Mutating an antibody Fv against a bacterial ABM domain-containing protein

The target, a bacterial ABM domain-containing protein, with residues unprefixed: MSQPIYVTAKFRIKTEKLSEANALMQNLITKTLQNEENCISYTYLKNNNVENEFTSFEIWKDADAEANHWTTSHIAEALKQLPEMLETEPEINKWNRI

The starting Fv, with heavy (H:) and light (L:) chains each numbered sequentially: VH: EVQLVQSGAEVKKPGASVKVSCKASGYFPFGQYLYWVRQAPGQGLEWIGEIHPVNGETNFNEKFKSRATLTVDTSTSTAYLELSSLRSEDTAVYYCARFFLTSYWGQGTLVTVSS VL: DIQMTQSPSSLSASVGDRVTITCKASQNVDNKLAWFQQKPGKAPKGLIYSASSLMSGVPSRFSGSGSGTDFTLTISSLQPEDFATYYCQQKYDDPMTFGQGTKVEIK

Backbone model:
Amino acid sequence: MSQPIYVTAKFRIKTEKLSEANALMQNLITKTLQNEENCISYTYLKNNNVENEFTSFEIWKDADAEANHWTTSHIAEALKQLPEMLETEPEINKWNRI
Amino acid sequence: EVQLVQSGAEVKKPGASVKVSCKASGYFPFGQYLYWVRQAPGQGLEWIGEIHPVNGETNFNEKFKSRATLTVDTSTSTAYLELSSLRSEDTAVYYCARFFLTSYWGQGTLVTVSS
Amino acid sequence: DIQMTQSPSSLSASVGDRVTITCKASQNVDNKLAWFQQKPGKAPKGLIYSASSLMSGVPSRFSGSGSGTDFTLTISSLQPEDFATYYCQQKYDDPMTFGQGTKVEIK
């Protein structure tokens, strides 16, 4: 029985880049959901207590779907832009439902 | 924390091949290429090529393209550089590295090519 | 290929001196420029990314500036541990290329 893989990627954005980063995150949501058949859910969440802190919240059909995410053109494009926007390296965790 | 640990020093004869390993401990890079760079004694840094840690896609410096092979084994989080048809000018320290907001470099692998 | 040319190739300085190293790209690399420090027998260590952003754990006496083709690394007050070779690197276009290095020696 395959289990969905849950993923969070927590990071902070440079304050002066928040507008640009929001646009990048919205584009990633759209492109991921449009182009990755085995993505069950993909969104970004804002920390209500830390203005510049965000996490992705992702659900993938299986480990292969999650791995293939990192080979997509929309992720490759985002990774080129992120160094000038990020304050911290993303902290990525993978989870299974209990 | 990410660490890149490379295989030990090698001594080779001209015409032989060498295979250098680079093992990532902890989280393997999230979609970031792993780079291979070398440094001949007393010289600067020279890019050999890069490999995507998931799909194995490579880009090479044209100088090395015919002799270099890059591979990755995702199950062991280990990347490999193989350089064939070695010559004395291939004597160098070979590094694996990852670049993003921070840089992680392996400790380097000395490859000596002598007859 | 984008050539990265550093100046000077070497310099001698005393502890406490302000040191400036320049890096010139043969074509526009926007801000996709990094600086590295390397001591003899050691792997390079990152200092600056995106032309002016200080990497984590790097002392504030290091700073970077520039965009396009002309870039500068500055050490505001040289310390004994700063005697090393410094390299610039562009990641704007393939192949990724490095400057030839600048050796900073004790006077």

All structures and binding changes here were computed, not measured.

The first step was H:Y27F + L:S53A. H:Y27 had rested on I92, and L:S53 had hydrogen-bonded to K14. The resulting binder was predicted to be about as tight as the starting design, which remained the working design. H:F27 made no lasting contact and L:A53 only grazed K14, so both hydroxyls appeared dispensable.

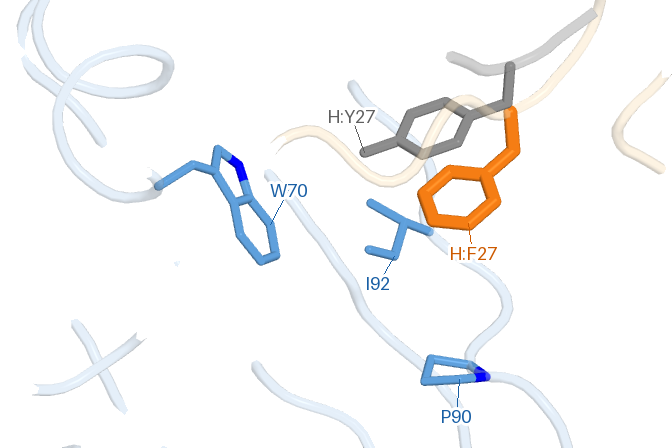
H:Y27F near W70, P90 and I92, with the old side chain gray, the new one orange and target residues blue. The close-ups each come from a single predicted structure, whose polar contacts are dashed; only those that persist from model to model count as bonds in the text.

Next came H:R98G + L:Y49V. H:R98 had formed a salt bridge with E89, while framework residue L:Y49 had brushed K14, P83 and L86. Carrying these mutations, the binder was predicted to be far weaker and was dropped. No reliable pose emerged. Glycine cannot pair with E89, a plausible cause, although the lost tyrosine may also have mattered.

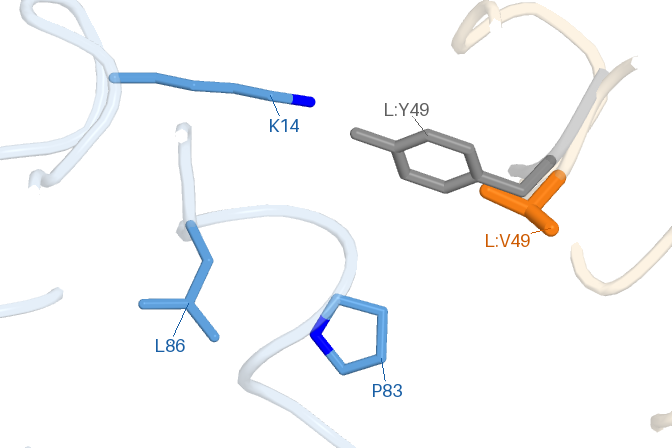
L:Y49V, overlaid on the earlier pose, with K14, P83 and L86.

H:F30Y + H:N55L altered a phenylalanine lying against W70, L79, P90 and I92 and an asparagine touching T71. The pair seemed to hurt modelled binding badly and was discarded. The pose became uncertain. A hydroxyl might suit that nonpolar patch poorly, or leucine might fit badly beside T71.

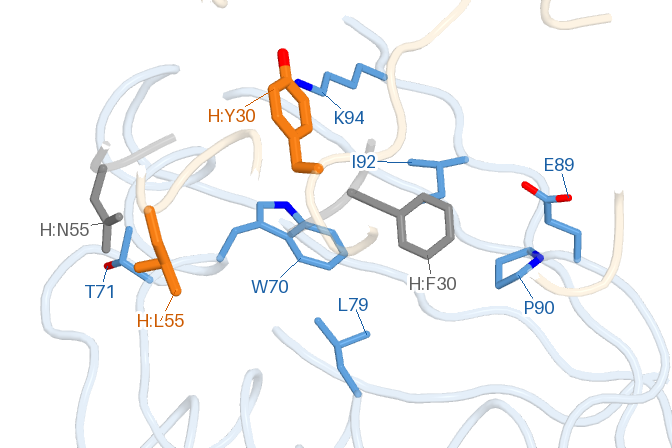
H:F30Y and H:N55L with W70, T71, L79, P90 and I92.

In H:Y27F + H:Q32S, the original residues had contacted I92 and, faintly, L79, respectively. These mutations strongly disfavored predicted binding and were rejected. No dependable pose was found. Since H:Y27F had been tolerated earlier, suspicion fell on the short, polar serine near L79.

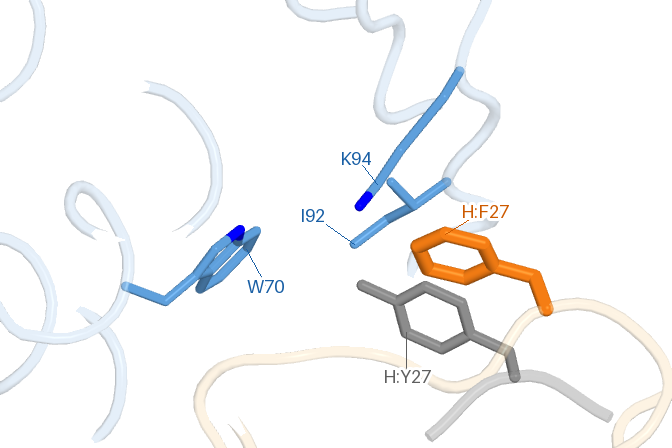
H:Y27F beside W70, I92 and K94.

The next step was H:P29N + H:L101V. H:P29 had made no lasting contact; H:L101 had lain against P83, L86, T88 and E89, with a backbone hydrogen bond to E89. For this variant, predicted affinity rose, and it became the working design. H:N29 made a backbone hydrogen bond to W70, H:V101 kept only P83 and L86, and H:F100 traded E89 for L82. The smaller valine may have let its neighbor settle among the leucines, but neither mutation was tested alone.

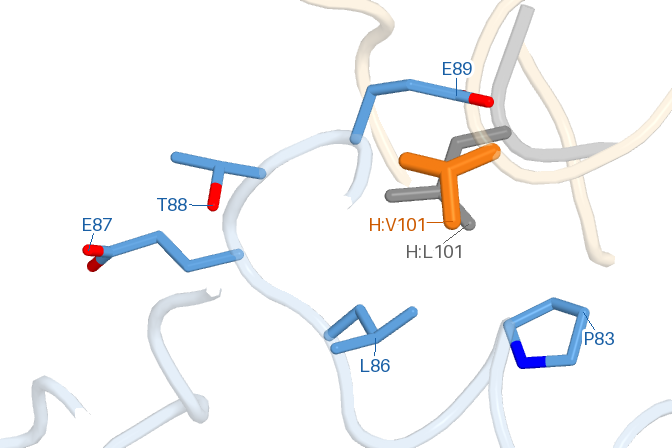
H:L101V with P83, L86, T88 and E89.

H:G31P + H:F99M replaced a glycine skimming W70 and L79 and a phenylalanine with no stable target contact. The resulting binder was predicted to be looser than the working design and was set aside. H:P31 met W70 and H:M99 stayed off the target, but H:N29 lost its bond to W70 and H:Y27 lost contacts it had acquired with E66 and K94. Either mutation might have shifted the loops.

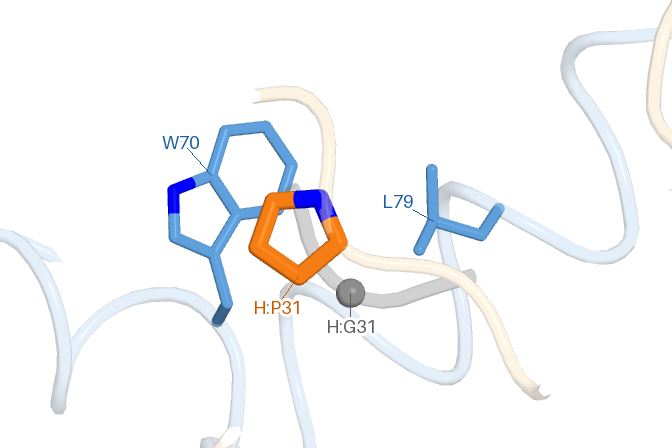
H:G31P with W70 and L79.

Before H:H52R + L:Y49H, H:H52 had touched T71 and hydrogen-bonded to the W70 backbone, and L:Y49 had bonded to the L86 backbone. Carrying both mutations, the binder was predicted to be weaker and was not kept. H:R52 preserved the bond but left T71, while L:H49 only grazed P83. Histidine probably lacked the reach of tyrosine, though the arginine could share the blame.

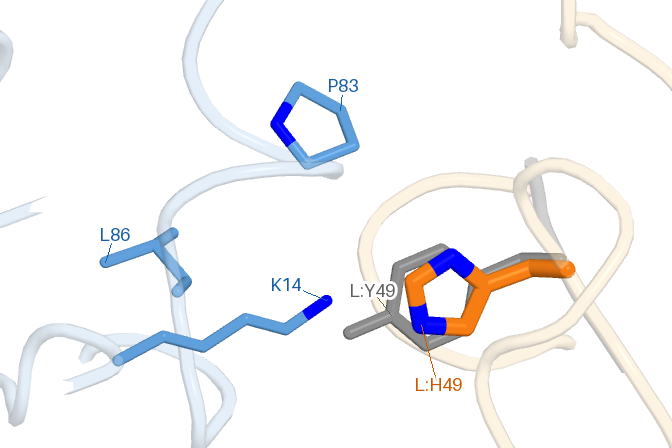
L:Y49H with K14, P83 and L86.

H:N55L + H:F100L changed the asparagine against T71 and the ring nestled among L79, L82, P83, L86 and P90. The pair seemed very damaging to modelled binding and was abandoned. No trustworthy pose remained. Leucine may have underfilled the ring's site, but H:N55L had now featured in two large losses and could have been responsible itself.

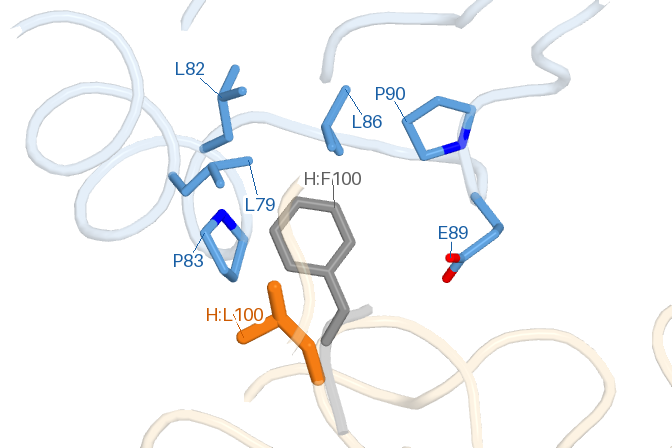
H:F100L, overlaid on the earlier pose, among L79, L82, P83, L86 and P90.

With H:Y27I + H:N29D, the step replaced a tyrosine contacting E66, I92 and K94 and the asparagine bonded to W70. The mutations had a neutral influence on predicted binding, so the working design stood. H:I27 lost its hold and H:D29 made only glancing contacts. Several polar light-chain contacts also vanished, but H:V101 regained T88 and E89, perhaps in compensation.

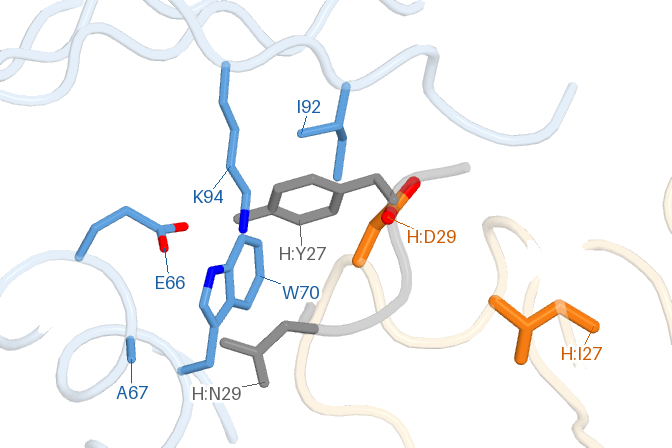
H:N29D and H:Y27I with E66, W70, I92 and K94.

H:Q32L + H:L34I followed. H:Q32 had only just reached L79, and H:L34 had no persistent target contact. For this variant, computed affinity rose, making it the new working design. H:L32 now sat against L79, while H:I34 stayed off the target, and the bond from H:N29 to W70 disappeared. Pairing leucine with leucine was a likely benefit, consistent with the earlier serine result, although H:I34 could have helped indirectly.

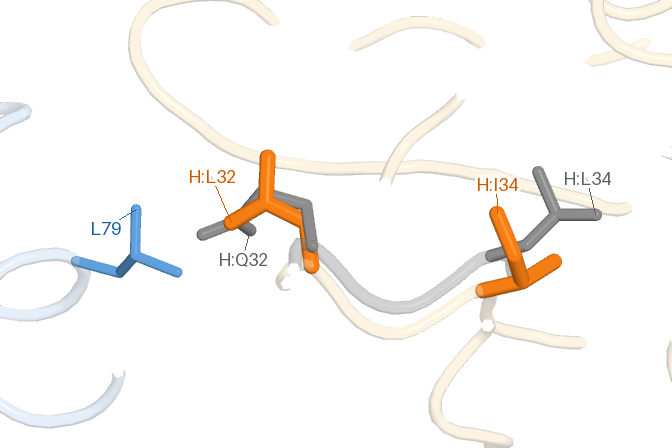
H:Q32L and H:L34I, with L79.

In L:N31S + L:M55E, the asparagine had by then been only brushing E84, and the methionine had no lasting contact. The resulting binder was predicted to be tighter, and both mutations were carried forward. Neither new residue engaged the target any further, so their own contacts did not explain the gain. Elsewhere, however, hydrogen bonds formed from L:K32 to the K80 backbone, L:Y49 to the L86 backbone and L:S53 to K14, suggesting a better-seated light chain.

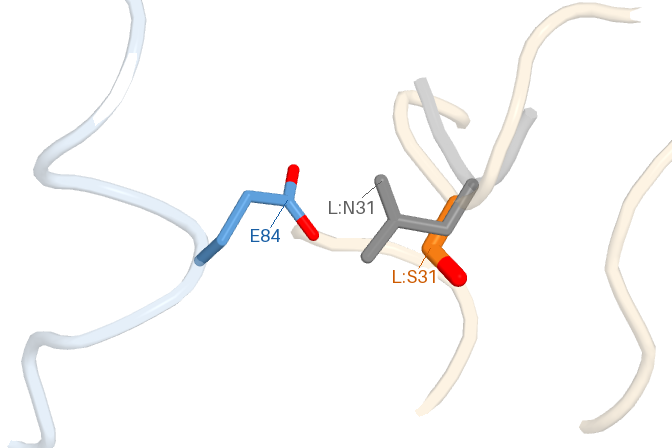
L:N31S beside E84, with the previous binder overlaid on the new pose.

H:G31P + L:K91D revisited the glycine near W70 and L79 and changed a lysine with no stable target contact. Carrying these, the binder was predicted to be about as strong as the working design, which was retained. H:P31 again met W70, and L:D91 stayed off the target. Proline was evidently tolerable here, so the earlier loss may have reflected H:F99M or the different background.

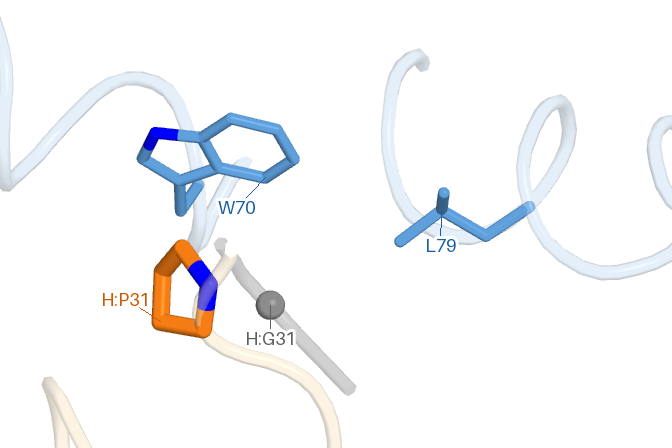
H:G31P beside W70 and L79.

H:Y27F + L:S53G replaced the tyrosine on I92 and K94 and the serine bonded to K14. The pair seemed neutral for modelled binding and was not adopted. H:F27 again lost contact and L:G53 only skimmed K14, reinforcing the impression that these interactions contributed little.

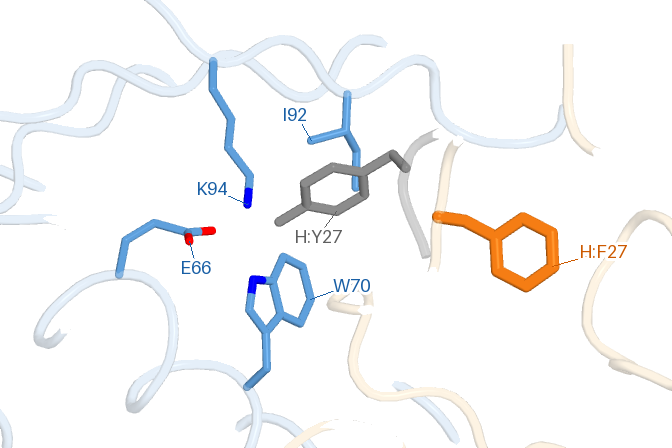
H:Y27F with E66, W70, I92 and K94.

At the step H:N29D + L:S50Y, H:N29 no longer had a lasting contact, while L:S50 touched and hydrogen-bonded to E84. The mutations had little influence on predicted binding and were left behind. H:D29 formed a salt bridge with K94 but lay near the like-charged E66, so attraction and repulsion may have cancelled. L:Y50 kept the E84 bond and added P83, while H:T102 lost a hydrogen bond to E89.

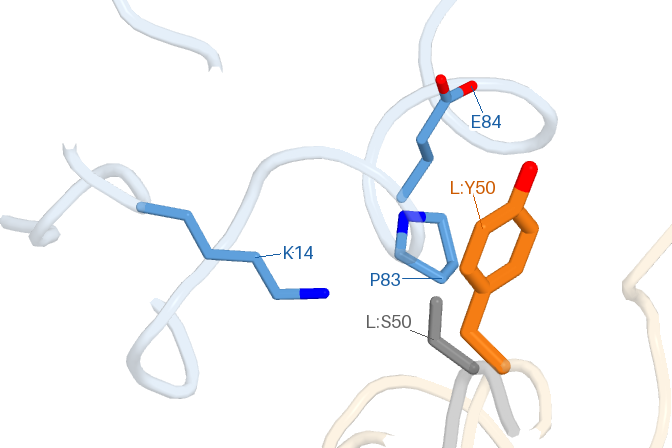
L:S50Y with K14, P83 and E84.

H:F100G + L:S53D removed the ring among L79, L82, P83, L86 and P90 and the hydroxyl bonded to K14. For this variant, predicted affinity fell sharply, and it was discarded. No pose could be assigned with confidence. Since L:53 had tolerated alanine and glycine, emptying the hydrophobic site was the likelier cause, though the added negative charge was not tested separately.

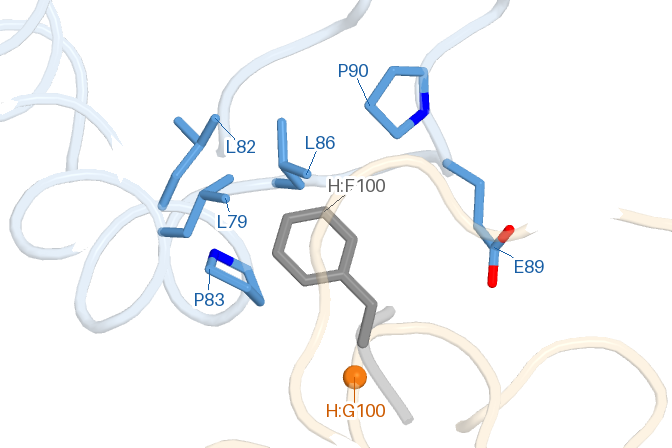
H:F100G with L79, L82, P83, L86 and P90.

H:Y27A + H:L32W altered the residues resting on I92 and K94 and on L79, respectively. The resulting binder was predicted to be about as tight as the working design, which stayed in place. H:A27 lost contact, while H:W32 still lay against L79. That position seemed to accept a larger nonpolar side chain without clear benefit.

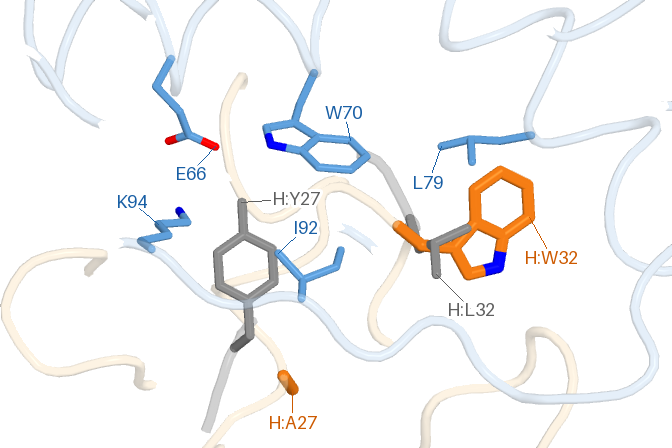
H:Y27A and H:L32W with W70, L79, I92 and K94.

L:S50A + L:S53W replaced the serines hydrogen-bonded to E84 and K14, respectively. Carrying these mutations, the binder was predicted to be much the same in strength, and they were not kept. L:A50 still touched E84, L:W53 lay on K14 and E87, and L:K32 regained a salt bridge with E84. These contacts may have offset the lost hydrogen bonds.

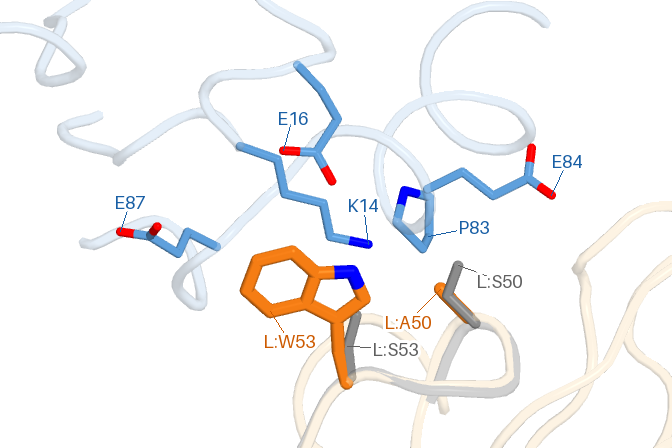
L:S50A and L:S53W with K14, E84 and E87.

The best design therefore combined H:P29N + H:Q32L + H:L34I + H:L101V + L:N31S + L:M55E. It was predicted to bind far better than the starting design, with a confidently modelled interface.

Its sequence was: VH: EVQLVQSGAEVKKPGASVKVSCKASGYFNFGLYIYWVRQAPGQGLEWIGEIHPVNGETNFNEKFKSRATLTVDTSTSTAYLELSSLRSEDTAVYYCARFFVTSYWGQGTLVTVSS VL: DIQMTQSPSSLSASVGDRVTITCKASQNVDSKLAWFQQKPGKAPKGLIYSASSLESGVPSRFSGSGSGTDFTLTISSLQPEDFATYYCQQKYDDPMTFGQGTKVEIK

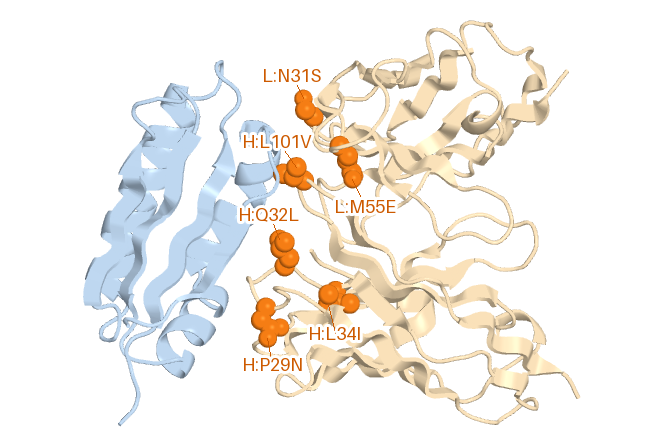
The final complex, with the target pale blue, the binder pale orange and side chains differing from the start as orange spheres.

Overall, the predictions favored nonpolar cover for the target's hydrophobic surface: phenylalanine at H:100 among L79, L82, P83, L86 and P90, phenylalanine at H:30 on W70 and I92, leucine or tryptophan at H:32 on L79, and valine at H:101 against L86 and T88. Around these, they favored keeping polar partners: H:R98 and H:T102 for E89, H:H52 for the W70 backbone, H:N55 beside T71, and L:Y49 for the L86 and E87 backbone. The best design also kept H:V54 on A67 and T71, and its light chain gained hydrogen bonds when L:S31 and L:E55 arrived together.

Positions H:27, L:50 and L:53 accepted both small and aromatic side chains, with no predicted gain. The mutations to avoid were those shrinking H:F100, H:R98 or L:Y49, along with H:Q32S, H:N55L and H:F30Y, and, less certainly, H:H52R, H:F99M and L:S53D. Each was tested with a partner, so these cautions remain inferences from paired predictions.